Editing a nanobody against a YCII-related protein

The starting design is a 121-residue nanobody that sits against the helices and neighbouring loops of its target, a YCII-related domain-containing protein from Bacillales. Every structure and binding outcome here is predicted by computation, not measured.

Target sequence: MKTYVAFLSMLDEEKSAQFRGEHLAYLEQMNKDGHIFAYGRFQDGSGGMVIYQAETLDEAKGYATADPFIKKGARKLDIKEWAMTPGAVQ

Starting nanobody: DVQLVESGGGLVQPGGSLRLSCAASGFTISEHSMGWFRQAPGKEREFIGAIQRDGTTTYYEVSEKGRFTISRDNSKNTLYLQMNSLRPEDTAVYYCAALIALSQNGRKYYWGQGTLVTVSS

Predicted structure:
Amino acid sequence: MKTYVAFLSMLDEEKSAQFRGEHLAYLEQMNKDGHIFAYGRFQDGSGGMVIYQAETLDEAKGYATADPFIKKGARKLDIKEWAMTPGAVQ
Amino acid sequence: DVQLVESGGGLVQPGGSLRLSCAASGFTISEHSMGWFRQAPGKEREFIGAIQRDGTTTYYEVSEKGRFTISRDNSKNTLYLQMNSLRPEDTAVYYCAALIALSQNGRKYYWGQGTLVTVSS
């Protein structure tokens, strides 16, 4: 399993407000299914970040592009493989 | 023992259809994320799509979603891949996979042995 960081940069504040509920429901489902390491918003309002665990980039992109925020054009997707070193703090 | 056995591969003409099966044992497929991948000779393994515990499906590309459909039959503990409008570039070994937790921080795909699909005139 590899780690992929999906940056969800703000594109459309009205669409973000409109689809936030669906976005959060999607992330909750993906988290329950074991695909998410962590996620959250940036406090400055510039967007958020979702960290996926997947076998391939194609898999991570499949999950990230199915996110309502990306499907509806509320956010811009940038995704990178991350050579994560886990910290001690949980 | 966790085991996955794919079947249903073979030779098919372009434009044809094929249904692959993945019989699971040692676990209950509805309790895990399940996926289909493929690997053509000399290429990296590609993600096709996944089915989540609630039955929701996700596909890598829209064109593959339009031609390929993932389903499951929980009573038979079996995952399916329906492939339509097959093209020569779909020639590959097709693998089913189950995402199973090993530990609090570890998840691992368990893989079948694969089934060969050849699309040729």
């Amino acid at each position: 399993m590899k780690t992929y960081v999906a940056f969800l940069s703000m594109l459309d504040e009205e669409k973000s407000a409109q689809f936030r509920g669906e976005h959060l429901a999607y992330l909750e489902q993906m988290n329950k299914d074991g695909h998410i390491f962590a996620y959250g918003r940036f406090q400055d309002g510039s967007g958020g970040m979702v960290i996926y665990q997947a076998e391939t980039l194609d898999e991570a992109k499949g999950y990230a592009t199915a996110d309502p925020f990306i499907k509806k054009g509320a956010r811009k997707l940038d995704i990178k493989e991350w050579a994560m070193t886990p910290g001690a703090v949980q | 023992d966790v085991q996955l056995v794919e079947s249903g591969g073979g030779l098919v003409q372009p434009g044809g259809s094929l249904r692959l099966s993945c019989a699971a044992s040692g676990f209950t497929i509805s309790e895990h994320s399940m996926g289909w991948f493929r690997q053509a000779p000399g290429k990296e393994r590609e993600f096709i799509g996944a089915i989540q515990r609630d039955g929701t499906t996700t596909y890598y590309e829209v064109s593959e979603k339009g031609r390929f459909t993932i389903s499951r039959d929980n009573s038979k503990n079996t995952l399916y891949l329906q492939m339509n409008s097959l093209r020569p570039e779909d020639t590959a070994v097709y693998y089913c996979a189950a995402l199973i937790a090993l530990s609090q921080n570890g998840r691992k795909y368990y893989w079948g042995q694969g089934t060969l699909v050849t699309v040729s005139s």

Residues are numbered sequentially along each chain, not by an antibody scheme. The binder's Ser33 (CDR1), Gln52 and Arg53 (CDR2), and Leu99 and Arg107 (CDR3) gather around the target's stretch from Lys32 to His35. Binder Thr58 (CDR2), Tyr109 (CDR3) and the framework residues Phe37, Phe47, Tyr60 and Trp111 cover the acid-rich target segment from Glu55 to Tyr63. All edits are to the binder.

1. Would the Arg53Ser/Asp54Ser/Tyr109Arg variant lose grip on the target? Arg53 forms a salt bridge with target Asp33, Asp54 grazes target Gln29, and Tyr109 contacts target Met1, Glu55 and Glu59. No, its predicted grip tightens, and it becomes the running best. Ser53 hydrogen-bonds to Asp33, Ser54 rests against Gln29, and Arg109 pairs with both glutamates. Small CDR2 side chains may fit more closely, though no edit is tested alone.

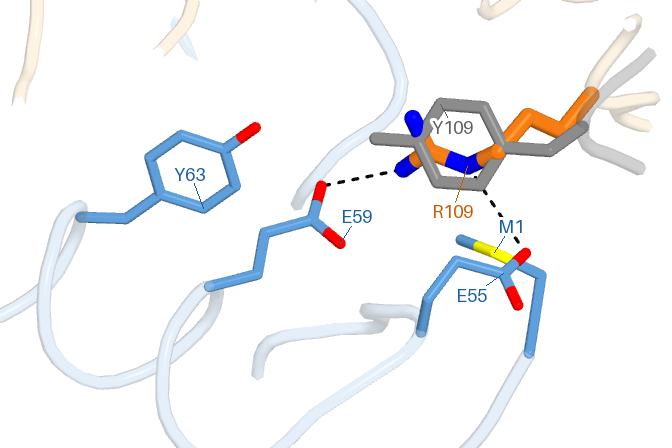
Tyr109Arg near target Met1, Glu55, Glu59 and Tyr63, with the old side chain gray, the new one orange and target residues blue. Only one of the repeated predictions is pictured each time, with dashes for its possible hydrogen bonds; some don't hold up in repeat predictions, and the text doesn't count them.

2. What does Gln52His/Arg107Glu/Arg109Val do to affinity? Gln52 touches target Met30 and His35, Arg107 hydrogen-bonds to target Gly34 and Gln53, and Arg109 bridges the target's glutamates. It lowers predicted affinity sharply, and no reliable binding position emerges. Removing two positive charges and adding a negative one probably suits this acidic surface poorly.

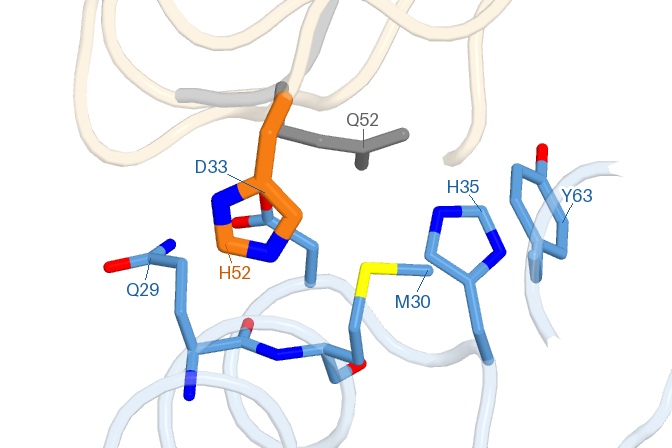
Gln52His laid onto the earlier design's pose, near target Met30, Asp33 and His35.

3. Is Gln52Gly/Ser54Asn/Leu99Ile likely to strengthen binding? Gln52 hydrogen-bonds to target His35, Ser54 meets target Gln29, and Leu99 lies against target Gly34 and His35. No, it is predicted to weaken binding. All three new residues only skim the target, and the nanobody shifts, with its Phe47 and Thr58 leaving target Tyr63. The lost side chain and altered branching may leave the interface less well filled.

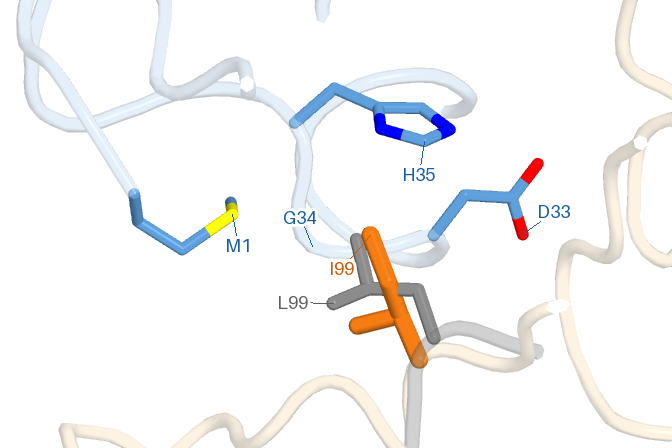
Leu99Ile beside target Met1, Asp33, Gly34 and His35.

4. With Ser33Ala/Ser53Arg, would the complex be more or less stable? Ser33 hydrogen-bonds to target His35, and Ser53 to target Asp33. Less stable, by prediction. Ala33 has no hydroxyl to offer His35, and Arg53 keeps the backbone bond to Asp33 but not the side-chain one. Either missing hydrogen bond could account for the decline.

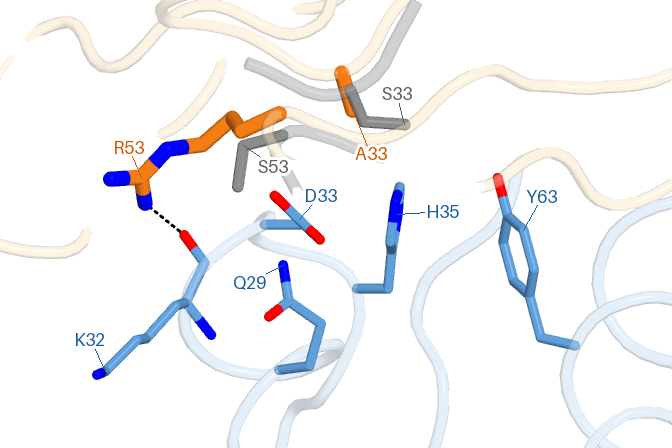
Ser53Arg and Ser33Ala near target Gln29, Lys32, Asp33 and His35.

5. Is Gln52Leu/Arg107Gly tolerated without loss of affinity? Gln52 contacts target Met30 and His35, while Arg107 bonds to target Gly34 and Gln53. Yes, predicted affinity is about unchanged, though the edits are not kept. Leu52 retains Met30 without the His35 bond, and Gly107 makes little contact. These hydrogen bonds seem dispensable here, unless one edit offsets the other.

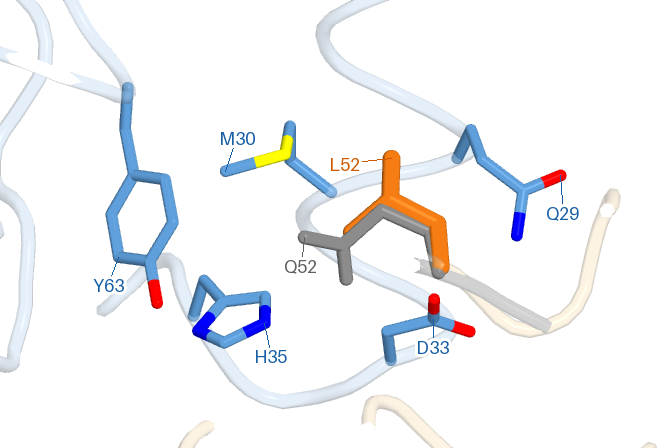
Gln52Leu among target Gln29, Met30, Asp33 and His35.

6. Would the Gln52Leu/Thr58Leu variant lose grip? Gln52 sits against target Met30 and His35, and Thr58 against target Gly62 and Tyr63. No, its modelled grip tightens, making it the running best. Leu52 lies against target Gln29 and Met30, and Leu58 against target Tyr63 and Ala66. Nonpolar packing on these helices plausibly outweighs the loss of binder Arg109's salt bridge to target Glu55.

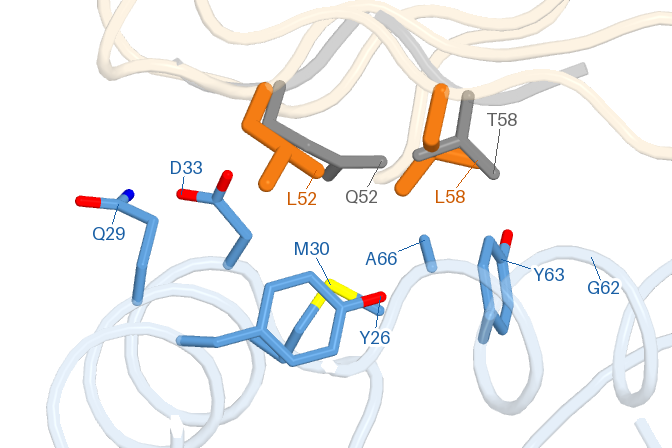
Gln52Leu and Thr58Leu with target Gln29, Met30, Tyr63 and Ala66.

7. Is Leu58Phe/Arg107Gln likely to strengthen binding? Leu58 touches target Tyr63 and Ala66, and Arg107 now runs along target Lys32, Asp33 and Gly34. No, weaker binding is predicted. Phe58 reaches further, adding target Tyr26 and Met30, and Gln107 hydrogen-bonds to target Gln53 and the Gly34 backbone. These contacts do not explain the decline, though the lost positive charge may matter.

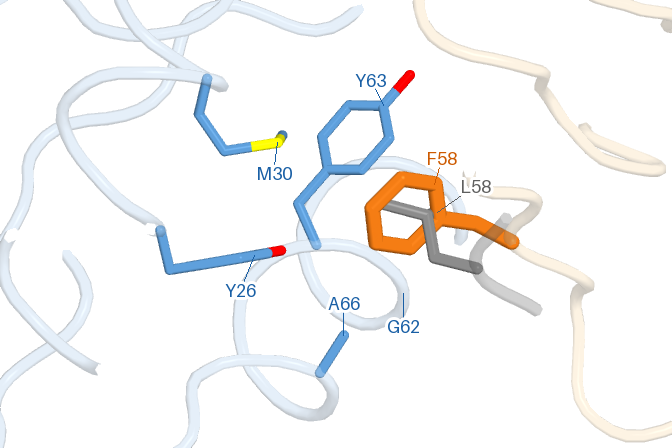
Leu58Phe near target Tyr26, Met30, Tyr63 and Ala66.

8. Would Ser53Lys/Arg109Asn make the complex more or less stable? Ser53 hydrogen-bonds to target Gln29 and Asp33, while Arg109 touches target Met1 and Glu55 and pairs with Glu59. Far less stable, in the prediction. Lys53 only brushes Asp33, and Asn109 trades the salt bridge for a hydrogen bond to Glu55. Losing serine's short-range bonds is a plausible cause, although the edits cannot be separated.

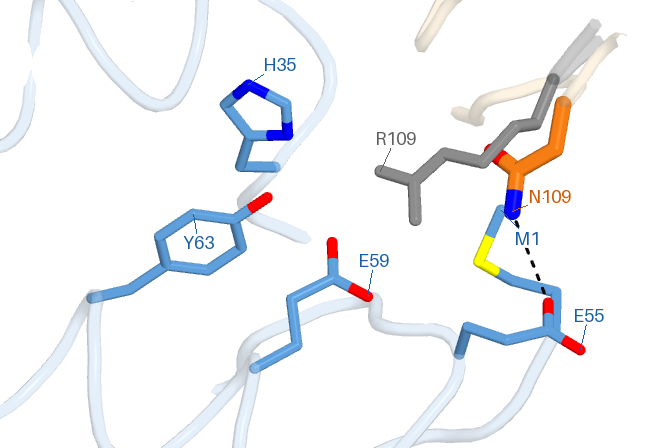
Arg109Asn beside target Met1, Glu55 and Glu59.

9. Is Ser33Asn/Leu52Tyr likely to give a more or a less stable complex? Ser33 nestles against target Asp33 and His35, and Leu52 against target Gln29 and Met30. A far less stable one is predicted, and the nanobody's placement becomes uncertain. Both replacements are larger and may crowd this stretch of the target.

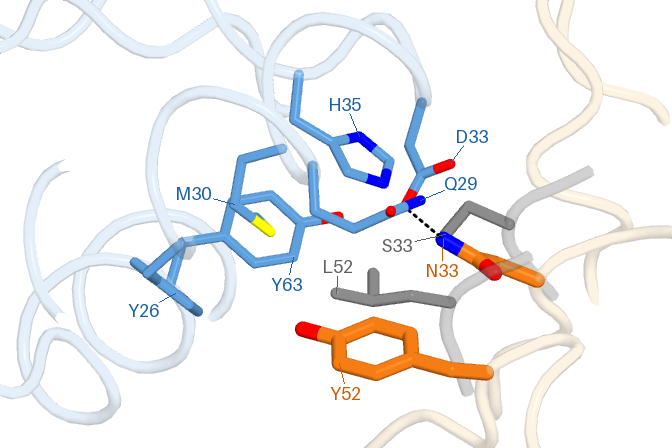
Leu52Tyr and Ser33Asn with target Gln29, Met30, Asp33 and His35.

10. Is Ser33Asn/Leu99Asn tolerated without loss of affinity? Ser33 hydrogen-bonds to target His35, and Leu99 covers target Gly34 and His35. No, much of the predicted affinity is lost. Both asparagines hydrogen-bond to target Asp33 and His35, so the contacts alone do not explain it. Burying two amides may cost more in lost hydration than their bonds repay.

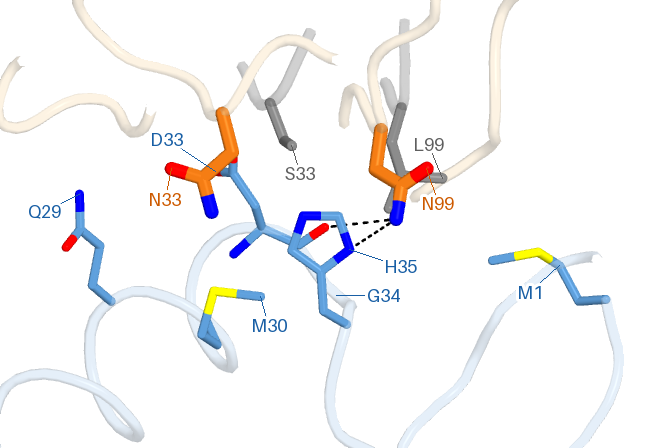
Ser33Asn and Leu99Asn around target Asp33, Gly34 and His35.

11. If the Ser33Arg/Arg109Tyr variant were made, would it lose grip? Ser33 contacts target Asp33 and His35, and Arg109 pairs with target Glu59. Yes, its predicted grip loosens greatly, with no dependable docking arrangement. Arginine may be too long for serine's space, whereas tyrosine at 109 is at least accommodated in the starting design.

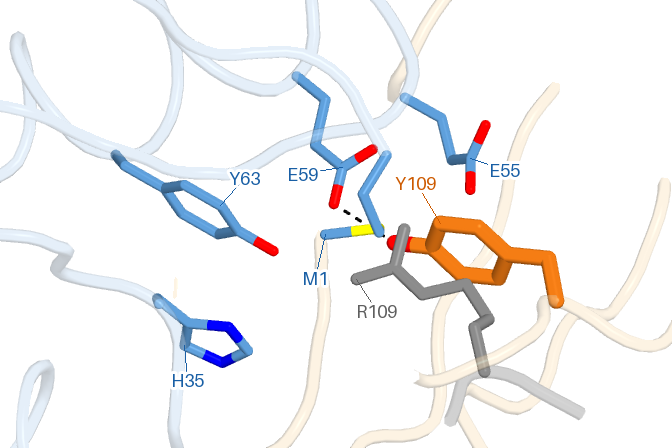
Arg109Tyr near target Met1, Glu55 and Glu59.

12. What does Ser33Tyr/Leu58Tyr do to affinity? Ser33 sits by target Asp33 and His35, and Leu58 by target Tyr63 and Ala66. It lowers computed affinity steeply, leaving the new contacts uncertain. Two added aromatic rings may keep the surfaces from meeting.

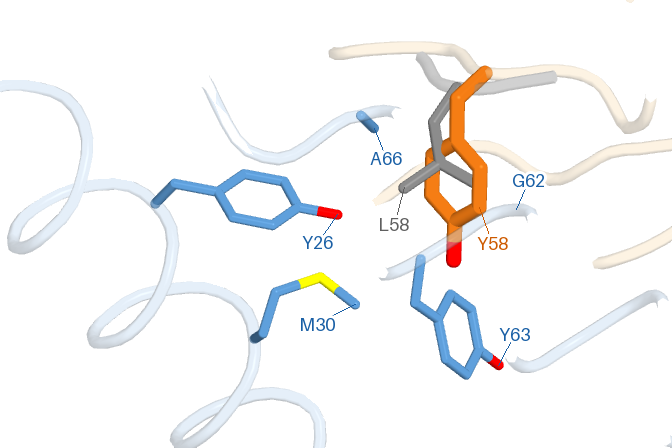
Leu58Tyr beside target Tyr26, Met30, Tyr63 and Ala66.

13. Is Arg107Tyr/Arg109Leu likely to strengthen binding? Arg107 bonds to the backbone of target Lys32, and Arg109 forms a salt bridge with target Glu59. No, much weaker binding is expected, and the nanobody finds no convincing position. As in trial 2, both arginines go, suggesting that CDR3 benefits from keeping some positive charge.

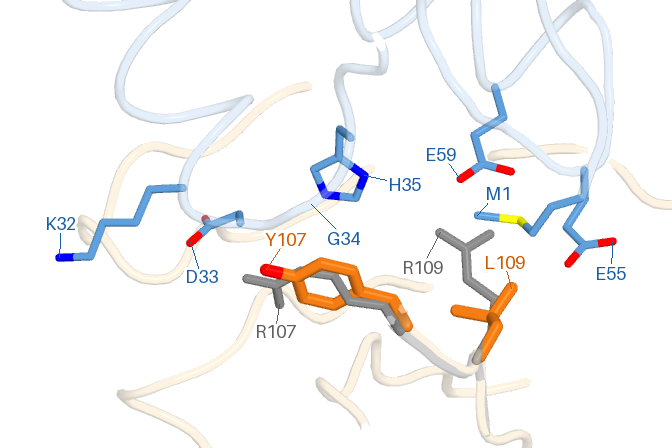
Arg107Tyr and Arg109Leu laid onto the earlier design's pose, near target Lys32, Gly34, Glu55 and Glu59.

14. If Ser33Gln/Ser53His went into the binder, would the complex be more or less stable? Between them, these serines hydrogen-bond to target Gln29, Asp33 and His35. Much less stable, as modelled, with no trustworthy structure to inspect. Larger polar groups probably cannot reproduce the serines' close approach.

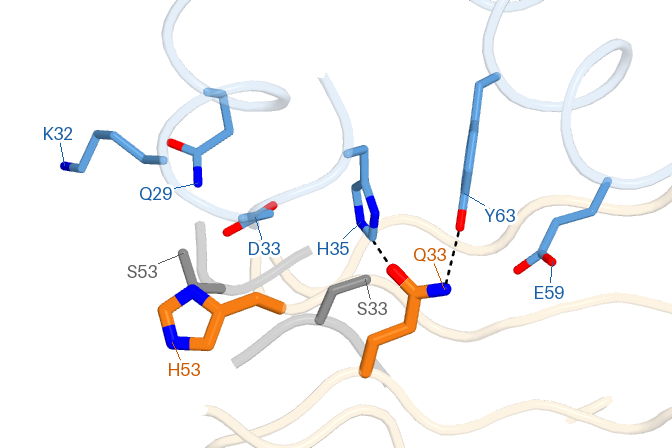
Ser33Gln and Ser53His with target Gln29, Asp33 and His35.

15. Is Ser53Thr/Leu58Tyr/Leu99Gln tolerated without loss of affinity? Ser53 bonds to target Gln29 and Asp33, Leu58 meets target Tyr63 and Ala66, and Leu99 covers target Gly34 and His35. No, predicted affinity falls a long way. Thr53 preserves serine's bonds, Tyr58 exchanges Tyr63 for target Tyr26, and Gln99 adds a bond to the Gly34 backbone. Contacts remain plentiful, so the cost may lie in putting polar groups at both leucine sites.

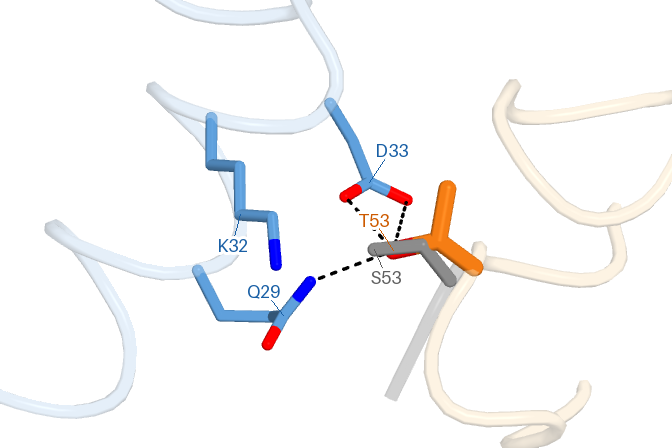
Ser53Thr beside target Gln29, Lys32 and Asp33.

16. Would the Ser53Arg/Leu58Thr variant lose grip? Ser53 hydrogen-bonds to target Gln29 and Asp33, and Leu58 rests on target Tyr63 and Ala66. Yes, its computed grip becomes far looser. Arg53 reaches the backbone of target Lys32 but lacks serine's side-chain bonds, while Thr58 scarcely meets the helices. Both reversions may contribute.

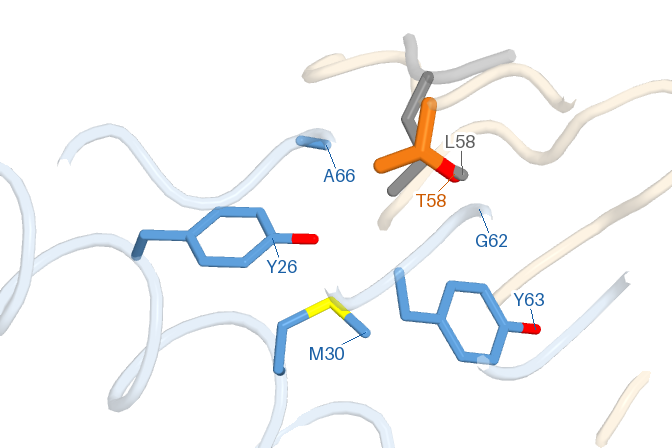
Leu58Thr near target Tyr26, Gly62, Tyr63 and Ala66.

17. What does Leu52Met/Arg109Thr do to affinity? Leu52 touches target Gln29 and Met30, and Arg109 contacts target Met1, Glu55 and Glu59. It raises predicted affinity, and this variant becomes the running best. Met52 lies against Met30, and Thr109 hydrogen-bonds to Glu55. Target Asp33 also gains a hydrogen bond from binder Ser33 and contact with binder Ala101. Flexible methionine and compact threonine may let the loops settle better, even without a salt bridge at 109.

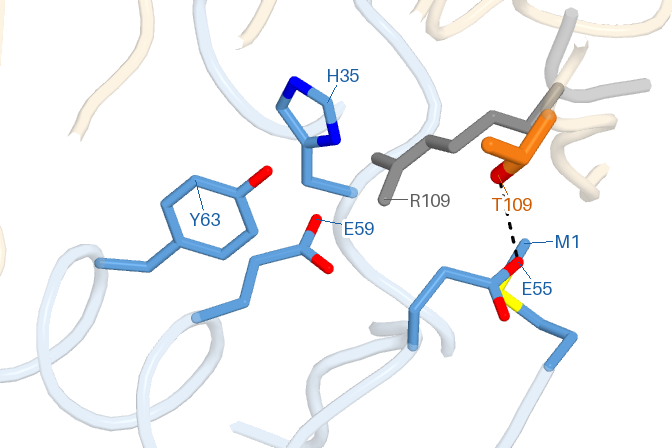
Arg109Thr with target Met1, Glu55 and Glu59.

18. Is Asn105Tyr/Thr109Arg likely to strengthen binding? Asn105 in CDR3 grazes the target's Phe37, and Thr109 bonds to target Glu55. No, binding is predicted to weaken. Tyr105 makes no lasting contact, and Arg109 regains its salt bridge with target Glu59, but binder Ser33's bond and Ala101's contact with target Asp33 disappear. This reversal hints that position 109 influences how the neighbouring loops sit, though Tyr105 may also contribute.

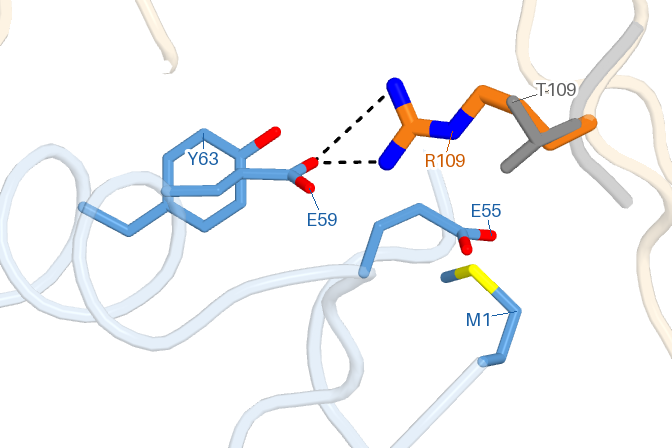
Thr109Arg beside target Met1, Glu55, Glu59 and Tyr63.

The best design overall comes from trial 17 and is predicted to bind far better than the start. It carries Gln52Met/Arg53Ser/Asp54Ser/Thr58Leu/Tyr109Thr, and its interface is modelled with confidence.

Final nanobody: DVQLVESGGGLVQPGGSLRLSCAASGFTISEHSMGWFRQAPGKEREFIGAIMSSGTTLYYEVSEKGRFTISRDNSKNTLYLQMNSLRPEDTAVYYCAALIALSQNGRKTYWGQGTLVTVSS

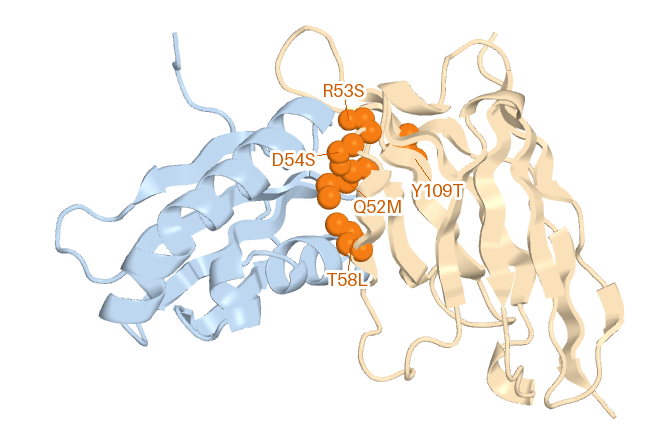
The whole final complex, with the target pale blue, the binder pale orange and side chains that differ from the start as orange spheres.

What does this target want from a binder? Since edits always come in groups, preferences at single positions are inferences. The predictions favor serines at binder positions 33 and 53, forming close hydrogen bonds with target Gln29, Asp33 and His35. They favor medium-sized nonpolar side chains around these: methionine or leucine at 52 against target Met30, leucine at 58 against target Tyr63 and Ala66, and leucine at 99 against target His35.

Near the target's acidic patch, they favor some positive charge in CDR3. In the final design, binder Arg107 forms salt bridges with target Glu55 and Glu59, while compact Thr109 hydrogen-bonds to Glu55. The binder's framework aromatics Phe37, Phe47, Tyr60 and Trp111 cover the same region and are never varied. The predictions argue against larger residues at 33 and 53, aromatic rings at 52 and 58, amides at 99, and leaving both 107 and 109 without a positive charge.